Shaping a minibinder against a STAS/SEC14 domain-containing protein

Let's begin with a tryptophan. It sat on a helix of our target, a STAS/SEC14 domain-containing protein, and the helix of a 65-residue minibinder lay against it. The structures and outcomes you'll meet here were all computed, so treat them as likely but untested by experiment.

The target sequence: MTIEKIDGLPAGTLGYRGLGVVTSEDYRTVLDPAIEEAVSTHDRVNLVYVLGDGFDRYSLGAMWQDTQLIGVPRNIWGRLALVTDHTGLGEAVHLFAFLFPGELRVFSTAREADAIEWAAGG

The starting binder: GPSASAKIALFRFPAQGIIIVVDEEELDEEEEEEVREFLRRARRNGFRVLEVRRGNFRIYAVIPP

Structure prediction before any mutation:
Amino acid sequence: MTIEKIDGLPAGTLGYRGLGVVTSEDYRTVLDPAIEEAVSTHDRVNLVYVLGDGFDRYSLGAMWQDTQLIGVPRNIWGRLALVTDHTGLGEAVHLFAFLFPGELRVFSTAREADAIEWAAGG
Amino acid sequence: GPSASAKIALFRFPAQGIIIVVDEEELDEEEEEEVREFLRRARRNGFRVLEVRRGNFRIYAVIPP
């Protein structure tokens, strides 16, 4: 399994851990349905992405099919926490943070618990 | 510790697009072509592609029109 759900989060807060090579099937079968359900039942949705020790990369060959989530309403997004020690990704996310309509923060993997607490408090 | 060696890192903004981070010094020819093909398909399908360079990283934002 290349995406693992983080359990025990409050309603409206989703958390996922990327492990190994994250594929379009992982997004299509795990993440996208969970986001669709959350946005249908809550006025505000928070996300935690953990890309730590077990994460390798995302498969570009299949990613194109995941763009269907583009239609999710922009103002439903509350807080997004990205947990990673990848320097380039952290810098890239800060550079393009204006694309995210809610609040976005990048946390080191040593601060995963802080990231979850912050996102859930949104 | 966490993997600092990821050659291609991706982050998907829900509803807004995809960020691709490429470590220029770590890719082989097949990986470069994979990135190039993805970007070509994105442009063909009407997505905007923004490119920025930071240090050794090429960073792409692939966003809806």

That tryptophan was target Trp64, which formed a hydrophobic patch with Leu60 and Met63. The binder's first strand reached toward target Tyr27, Tyr49 and Leu80, while its other strands covered the stretch from His86 to Leu99. Each variant was made from the running best, initially this starting design, and compared with it.

1. With A9M, the running best was predicted to be matched as a binder. On the first strand, Ala9 touched target His86 and Leu89, and methionine kept both while reaching Phe55. The extra reach brought no evident benefit, so alanine stayed.

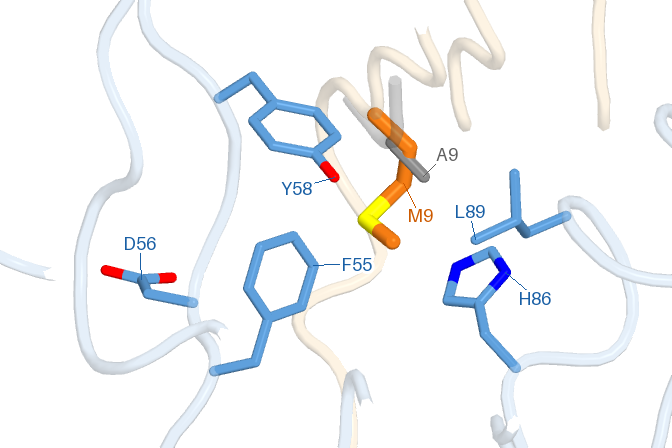
A9M near target Phe55, His86 and Leu89, with the old side chain gray, the new one orange and target residues blue. Throughout, dashed lines are the polar contacts of just the one model drawn; only those that persist from model to model count as bonds in the text.

2. Introducing R12P+F57W raised the predicted affinity. On the first strand, Arg12 had a salt bridge to target Asp32 and a hydrogen bond to the Asp66 backbone; proline gave up both and only grazed Tyr27. On the fourth strand, Trp57 added target Thr87 to phenylalanine's contacts with His86 and Gly88. The binder repositioned, and either the broader ring or the stiffer backbone may have helped. Both edits were carried forward.

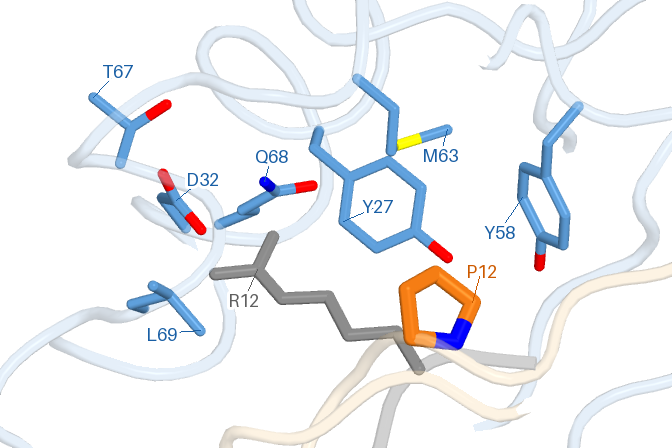
R12P beside target Tyr27, Asp32 and Leu69.

3. Here's the takeaway for A9H+R41F+N45M: predicted binding deteriorated. His9 traded alanine's contact with target Leu89 for a hydrogen bond to His86. On the binder's helix, Phe41 met target Trp64 as arginine had, but Met45 lost asparagine's hold on that ring. The binder also moved, so we cannot single out a cause. The edits were dropped.

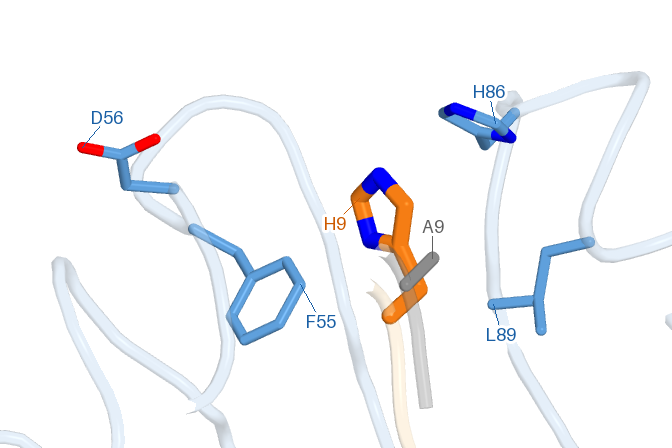
A9H beside target Phe55, His86 and Leu89.

4. With L10V, the variant was expected to bind about as well as the running best. Leu10, on the first strand, lay against target Tyr58, Leu60 and Met63, and the shorter valine let go of Met63. As the binder resettled, its Ser3 and Ala6 gained hydrogen bonds to target Gly52 and His86, perhaps compensating. Leucine stayed.

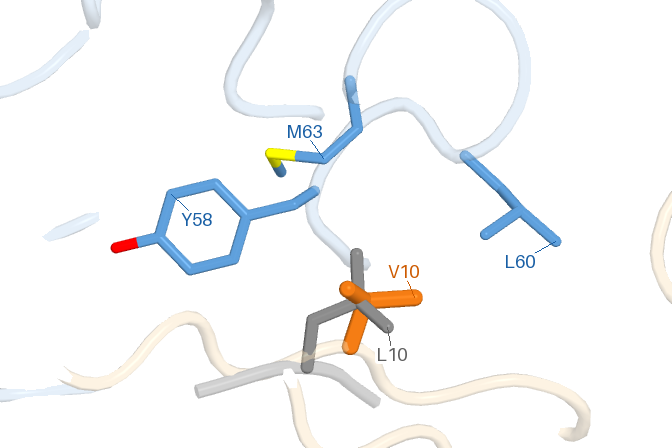
L10V beside target Tyr58, Leu60 and Met63.

5. Introducing V21T+I63Y lowered the computed affinity. On the second strand, Thr21 kept valine's contacts with target Gly88 and Leu89 but brought a hydroxyl to a nonpolar spot. On the fourth, Tyr63 kept target Leu99 and lost Phe100. Either change could have spoiled the fit, and neither was kept.

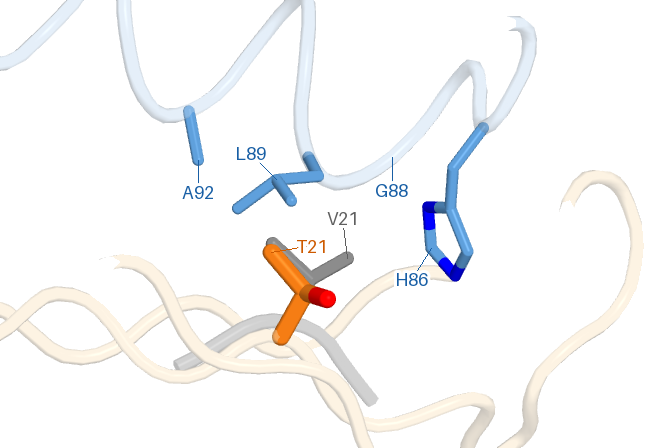
V21T beside target Gly88, Leu89 and Ala92.

6. The takeaway for P14A+V52F was weaker predicted binding. First-strand Pro14 had no lasting target contact, and alanine only brushed Val72 and Phe100. On the third strand, Phe52 added target Leu95 to valine's contact with Phe96. These local contacts did not explain the decline, though the binder moved and lost others. The running best stood.

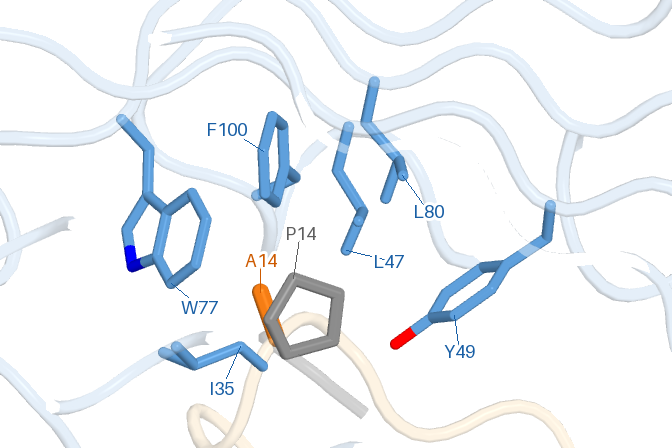
P14A with target Leu47, Trp77 and Phe100.

7. With F11M+A15G+F38Y, the running best was predicted to be outperformed. First-strand Phe11 had rested on target Tyr49, Leu82 and Leu104; Met11 instead met Tyr27, Tyr58, Met63 and Asp66, its backbone hydrogen-bonding to Tyr49. In the following loop, Gly15 made a backbone hydrogen bond to target Asp66, where alanine had no stable partner. On the helix, Tyr38 kept phenylalanine's contacts with target Leu60, Met63 and Trp64. Added flexibility may have let the strand reseat, but the credit belonged to the set, and all three went forward.

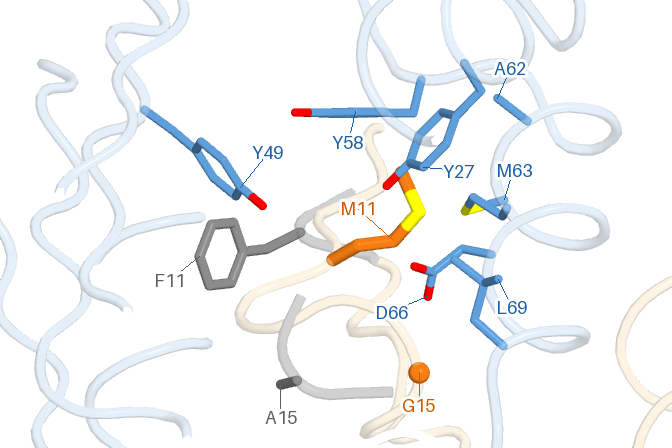
F11M+A15G among target Tyr27, Tyr49, Met63 and Asp66.

8. Introducing L10V into this new running best lowered its predicted affinity. Leu10 now lay against target Tyr49, Leu82 and Leu89, much as Phe11 once had. Valine touched only Tyr58, and the binder shifted. In this arrangement, leucine's length apparently helped it reach the hydrophobic cluster, and it was retained.

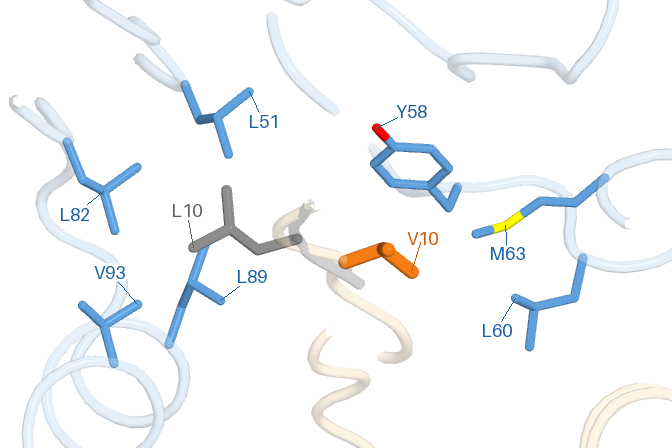
L10V with target Tyr58, Leu82 and Leu89.

9. Here's the takeaway for I18R: modelled binding improved. On the second strand, Ile18 had touched target Met63. Arginine lay against Tyr27 and formed a salt bridge with Asp32, the target acid once paired with binder Arg12. A long side chain with a positive tip plausibly suited that aromatic and acidic pair, although the binder also moved and changed contacts near its N terminus. This became the running best.

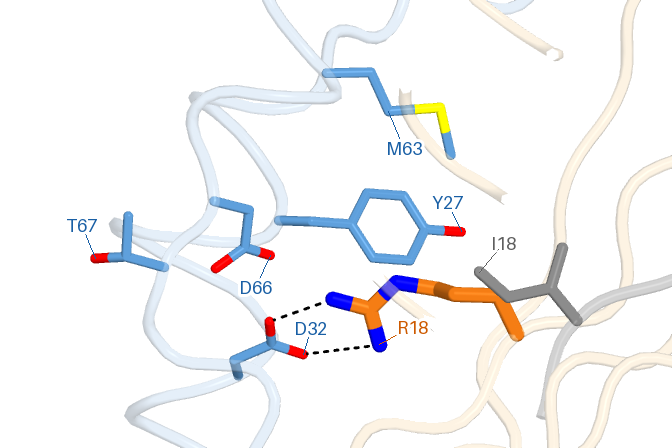
I18R beside target Tyr27, Asp32 and Met63.

10. Against W57Y, the running best was predicted to be by far the better binder. Tyrosine preserved tryptophan's contacts with target His86 and Gly88 and its hydrogen bond to Thr87, so the local picture explained little. Elsewhere, binder Ala4 lost its backbone hydrogen bond to Thr87, and Met11 lost target Tyr49 and Leu80. The larger ring may have supported the wider fit. Tryptophan stayed.

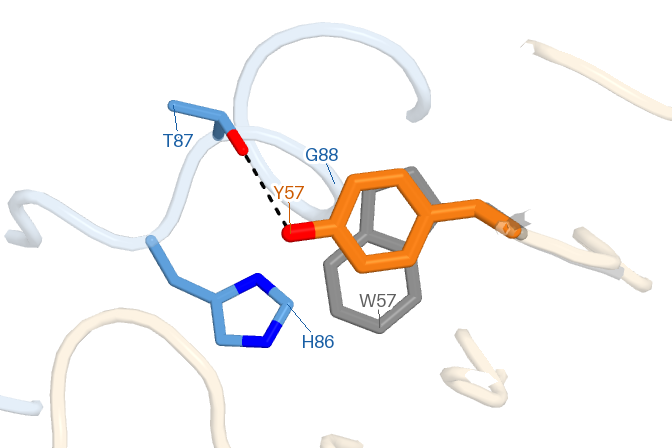
W57Y beside target His86, Thr87 and Gly88.

11. Introducing R41K+F47M lowered the expected affinity. Lys41 still lay on target Trp64, and Met47, in the loop after the helix, met target Leu69, which phenylalanine had only skimmed. Binder Ile8 lost target Leu60. Arginine's flat charged group may suit a tryptophan face better than lysine does, but this pair could not establish that. Both edits were discarded.

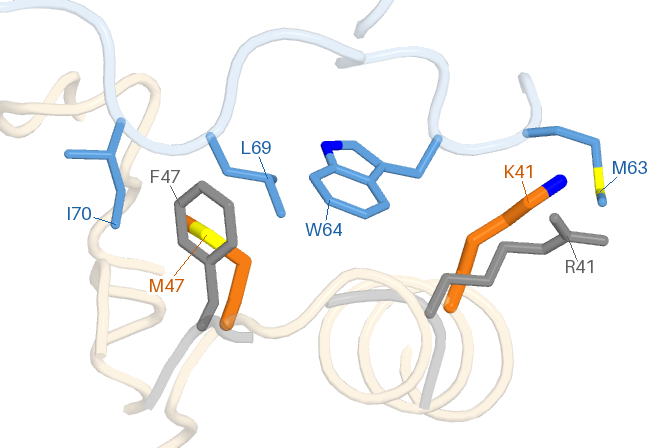
R41K+F47M beside target Trp64, Leu69 and Ile70.

12. The takeaway for L10V, now alongside Arg18, was stronger predicted binding. Leucine and valine both touched target Tyr27 and Tyr58 and made a backbone hydrogen bond to Tyr27. The gains lay elsewhere: binder Gln16 reached target Ile70, while Asn45 and Phe47 engaged Thr67. Valine was carried forward. Notice that the same edit had been neutral, then harmful, then helpful, probably because position 10 faced different surroundings each time.

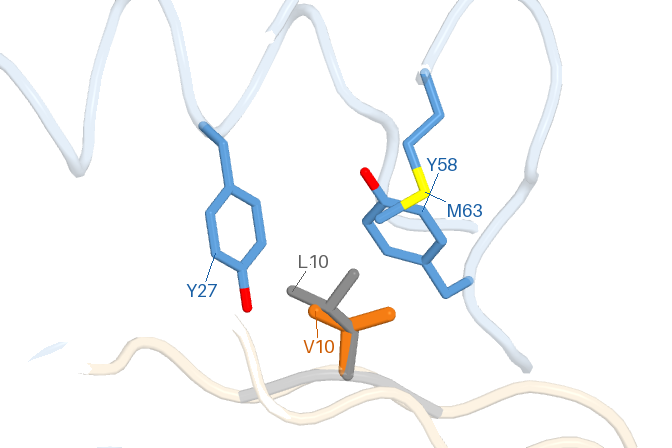
L10V beside target Tyr27, Tyr58 and Met63.

13. Against A6T+E31D, the running best remained the better binder in the predictions. In the N-terminal loop, Thr6 exchanged alanine's Arg57 contact and backbone hydrogen bond to target His86 for a bond to the Asp56 backbone, still touching His86. Nearby, binder Ser3 and Ala4 lost contacts. On the helix, the shorter Asp31 scarcely reached target Leu60, where glutamate had rested. Either disturbance could have mattered, and neither edit was kept.

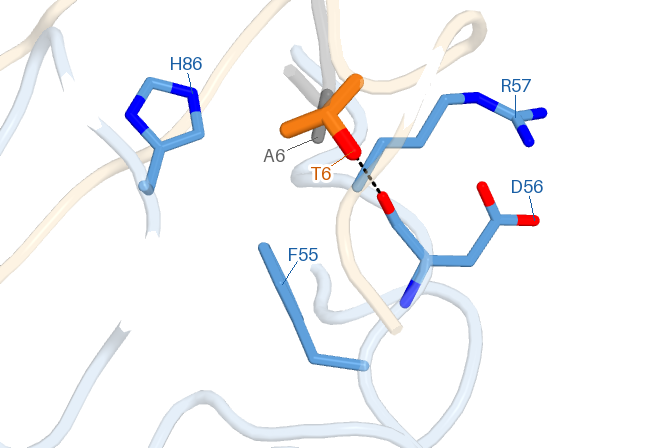
A6T beside target Asp56, Arg57 and His86.

14. Introducing G15R sharply lowered the predicted affinity. Gly15 had made a backbone-to-backbone hydrogen bond with target Ile70; arginine lost it and merely grazed Val72. Binder Met11 also lost target Tyr49, and the helix loosened at Trp64. Glycine allows close approaches and backbone angles that other residues resist, which this loop probably needed. It stayed.

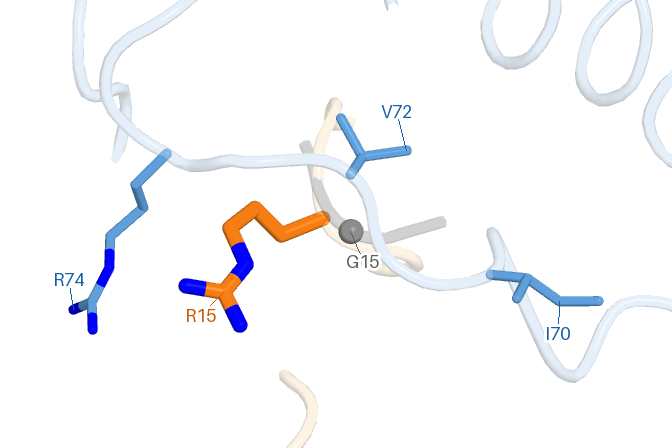
G15R beside target Ile70, Val72 and Arg74.

15. Here's the takeaway for Q16I+V21E+R41P: predicted binding deteriorated greatly. The variant could not be placed reliably, so we have only the old contacts. Isoleucine could not replace loop residue Gln16's side-chain hydrogen bonding, and Gln16 had bonded to target Glu36. Glutamate put a charge where Val21 had met target Gly88 and Leu89, and proline risked breaking the helix at target Trp64. Any of these might have contributed, and all were dropped.

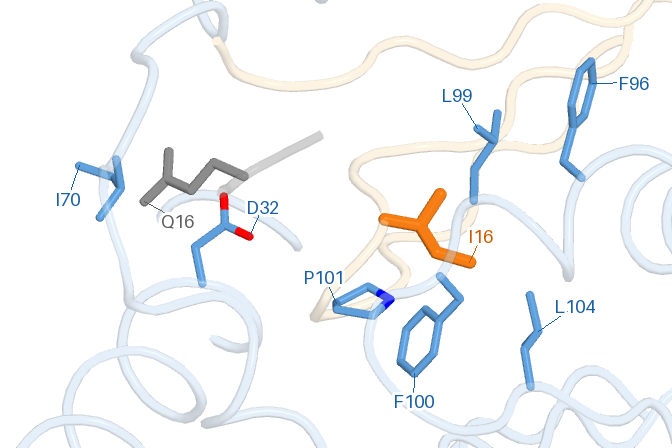
Q16I, with the variant laid onto the earlier design's pose, near target Asp32, Ile70 and Phe100.

16. With G15F+A61Q, the variant was expected to fall far short of the running best. Phe15 found target Phe100 and Pro101 but lost glycine's backbone bond to Ile70, and the binder shifted. On the fourth strand, Gln61 touched target Phe96 as alanine had. Given G15R, losing glycine was the natural suspect, though a polar residue against Phe96 may also have hurt. Neither edit survived.

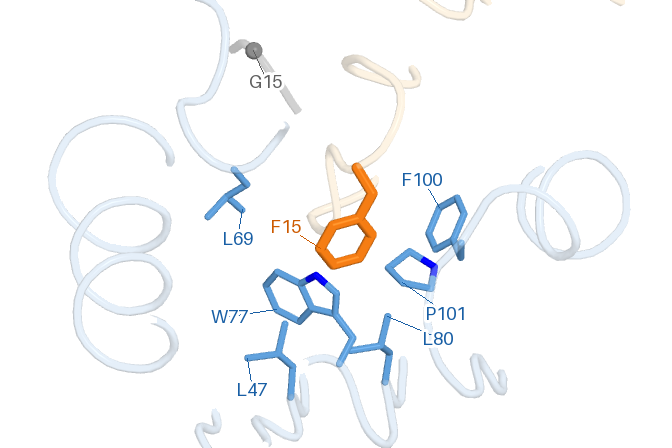
G15F, with the old binder laid onto the new pose, near target Trp77, Phe100 and Pro101.

17. Introducing Q16N left the computed affinity about the same. Gln16 had touched target Asp32 and Ile70 and hydrogen-bonded to Glu36, whereas the shorter asparagine only brushed Gln68 and Ile70. That suggested the hydrogen bond contributed little overall. Glutamine remained in the running best.

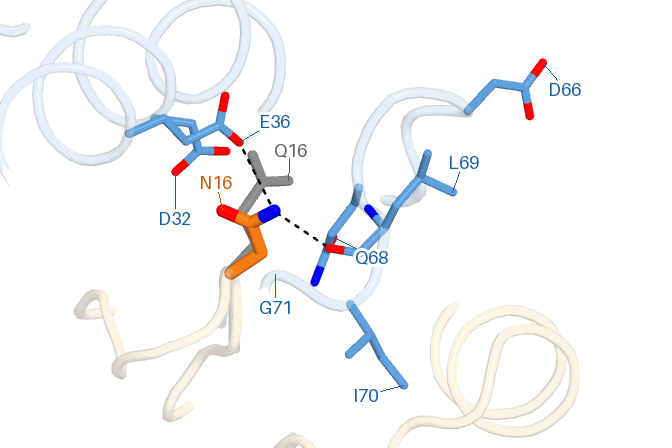
Q16N among target Asp32, Glu36, Gln68 and Ile70.

18. The takeaway for L27A+E31M was much weaker predicted binding. Leu27, in the loop before the helix, had lightly touched target Leu60, and Glu31 had rested against it. Neither replacement held a target contact, and binder Ile8 lost Leu60 too, although Tyr38 gained it. Poorer coverage of that leucine may have contributed, but hardly explained so large a drop. The pair was set aside.

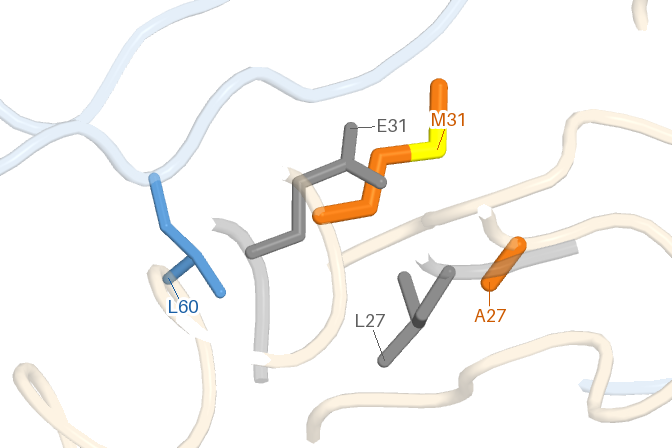
L27A+E31M beside target Leu60.

19. Against V21I+Y38F, the running best was predicted to bind far better. Ile21 added target Ala92 to valine's contacts with Gly88 and Leu89. Phe38 kept target Met63 and Trp64, traded Thr67 for Leu60 and gained a backbone hydrogen bond to Trp64. Meanwhile, binder Ser3 and Ala4 lost their hydrogen bonds to target Gly52 and Thr87. The extra bulk or the missing hydroxyl may have unsettled the wider interface, and neither edit was kept.

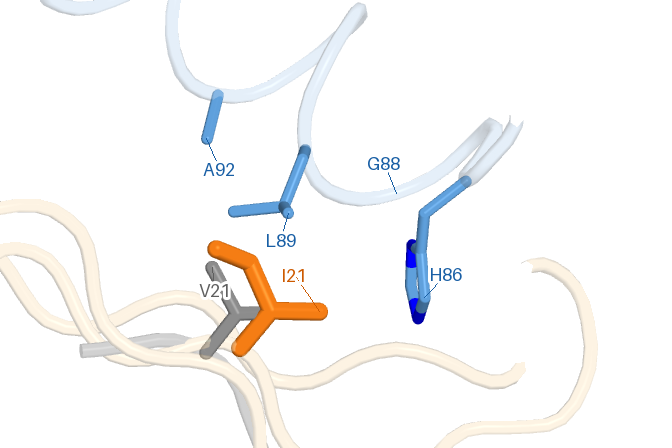
V21I beside target Gly88, Leu89 and Ala92.

So the overall best was variant 12, carrying L10V+F11M+R12P+A15G+I18R+F38Y+F57W. It was predicted to bind far better than the starting design, with a confidently modelled interface.

Its sequence: GPSASAKIAVMPFPGQGRIIVVDEEELDEEEEEEVREYLRRARRNGFRVLEVRRGNWRIYAVIPP

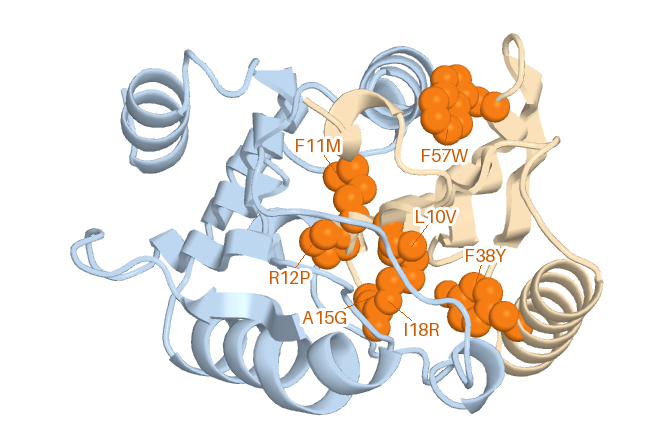
The whole final complex, with the target pale blue, the binder pale orange and side chains that differ from the start as orange spheres.

What, then, did this target want? The predictions favored a nonpolar first strand, with binder Val10 against target Tyr27 and Tyr58, Met11 among Tyr49, Leu80 and Leu82, and Pro12 beside Leu31 and Leu47. Binder Phe13 and Pro14 continued that surface toward target Phe100. The preferred size at position 10 depended on how the strand sat. The clearest preferences, each isolated by a single edit, were glycine at binder position 15, bonding to the target's Ile70 backbone; arginine at 18, pairing with Asp32; and tryptophan at 57, beside His86, Thr87 and Gly88.

With less certainty, because those edits came in groups, the predictions favored keeping compact, nonpolar Val21 against target Gly88 and Leu89, Glu31 against Leu60, and Tyr38 and Arg41 around Trp64, where we began. They argued against bulk at binder position 15, a smaller ring at 57, and changes that loosened the N-terminal loop of the final arrangement. They also cautioned against trusting an added contact before checking what the rest of the interface gave up.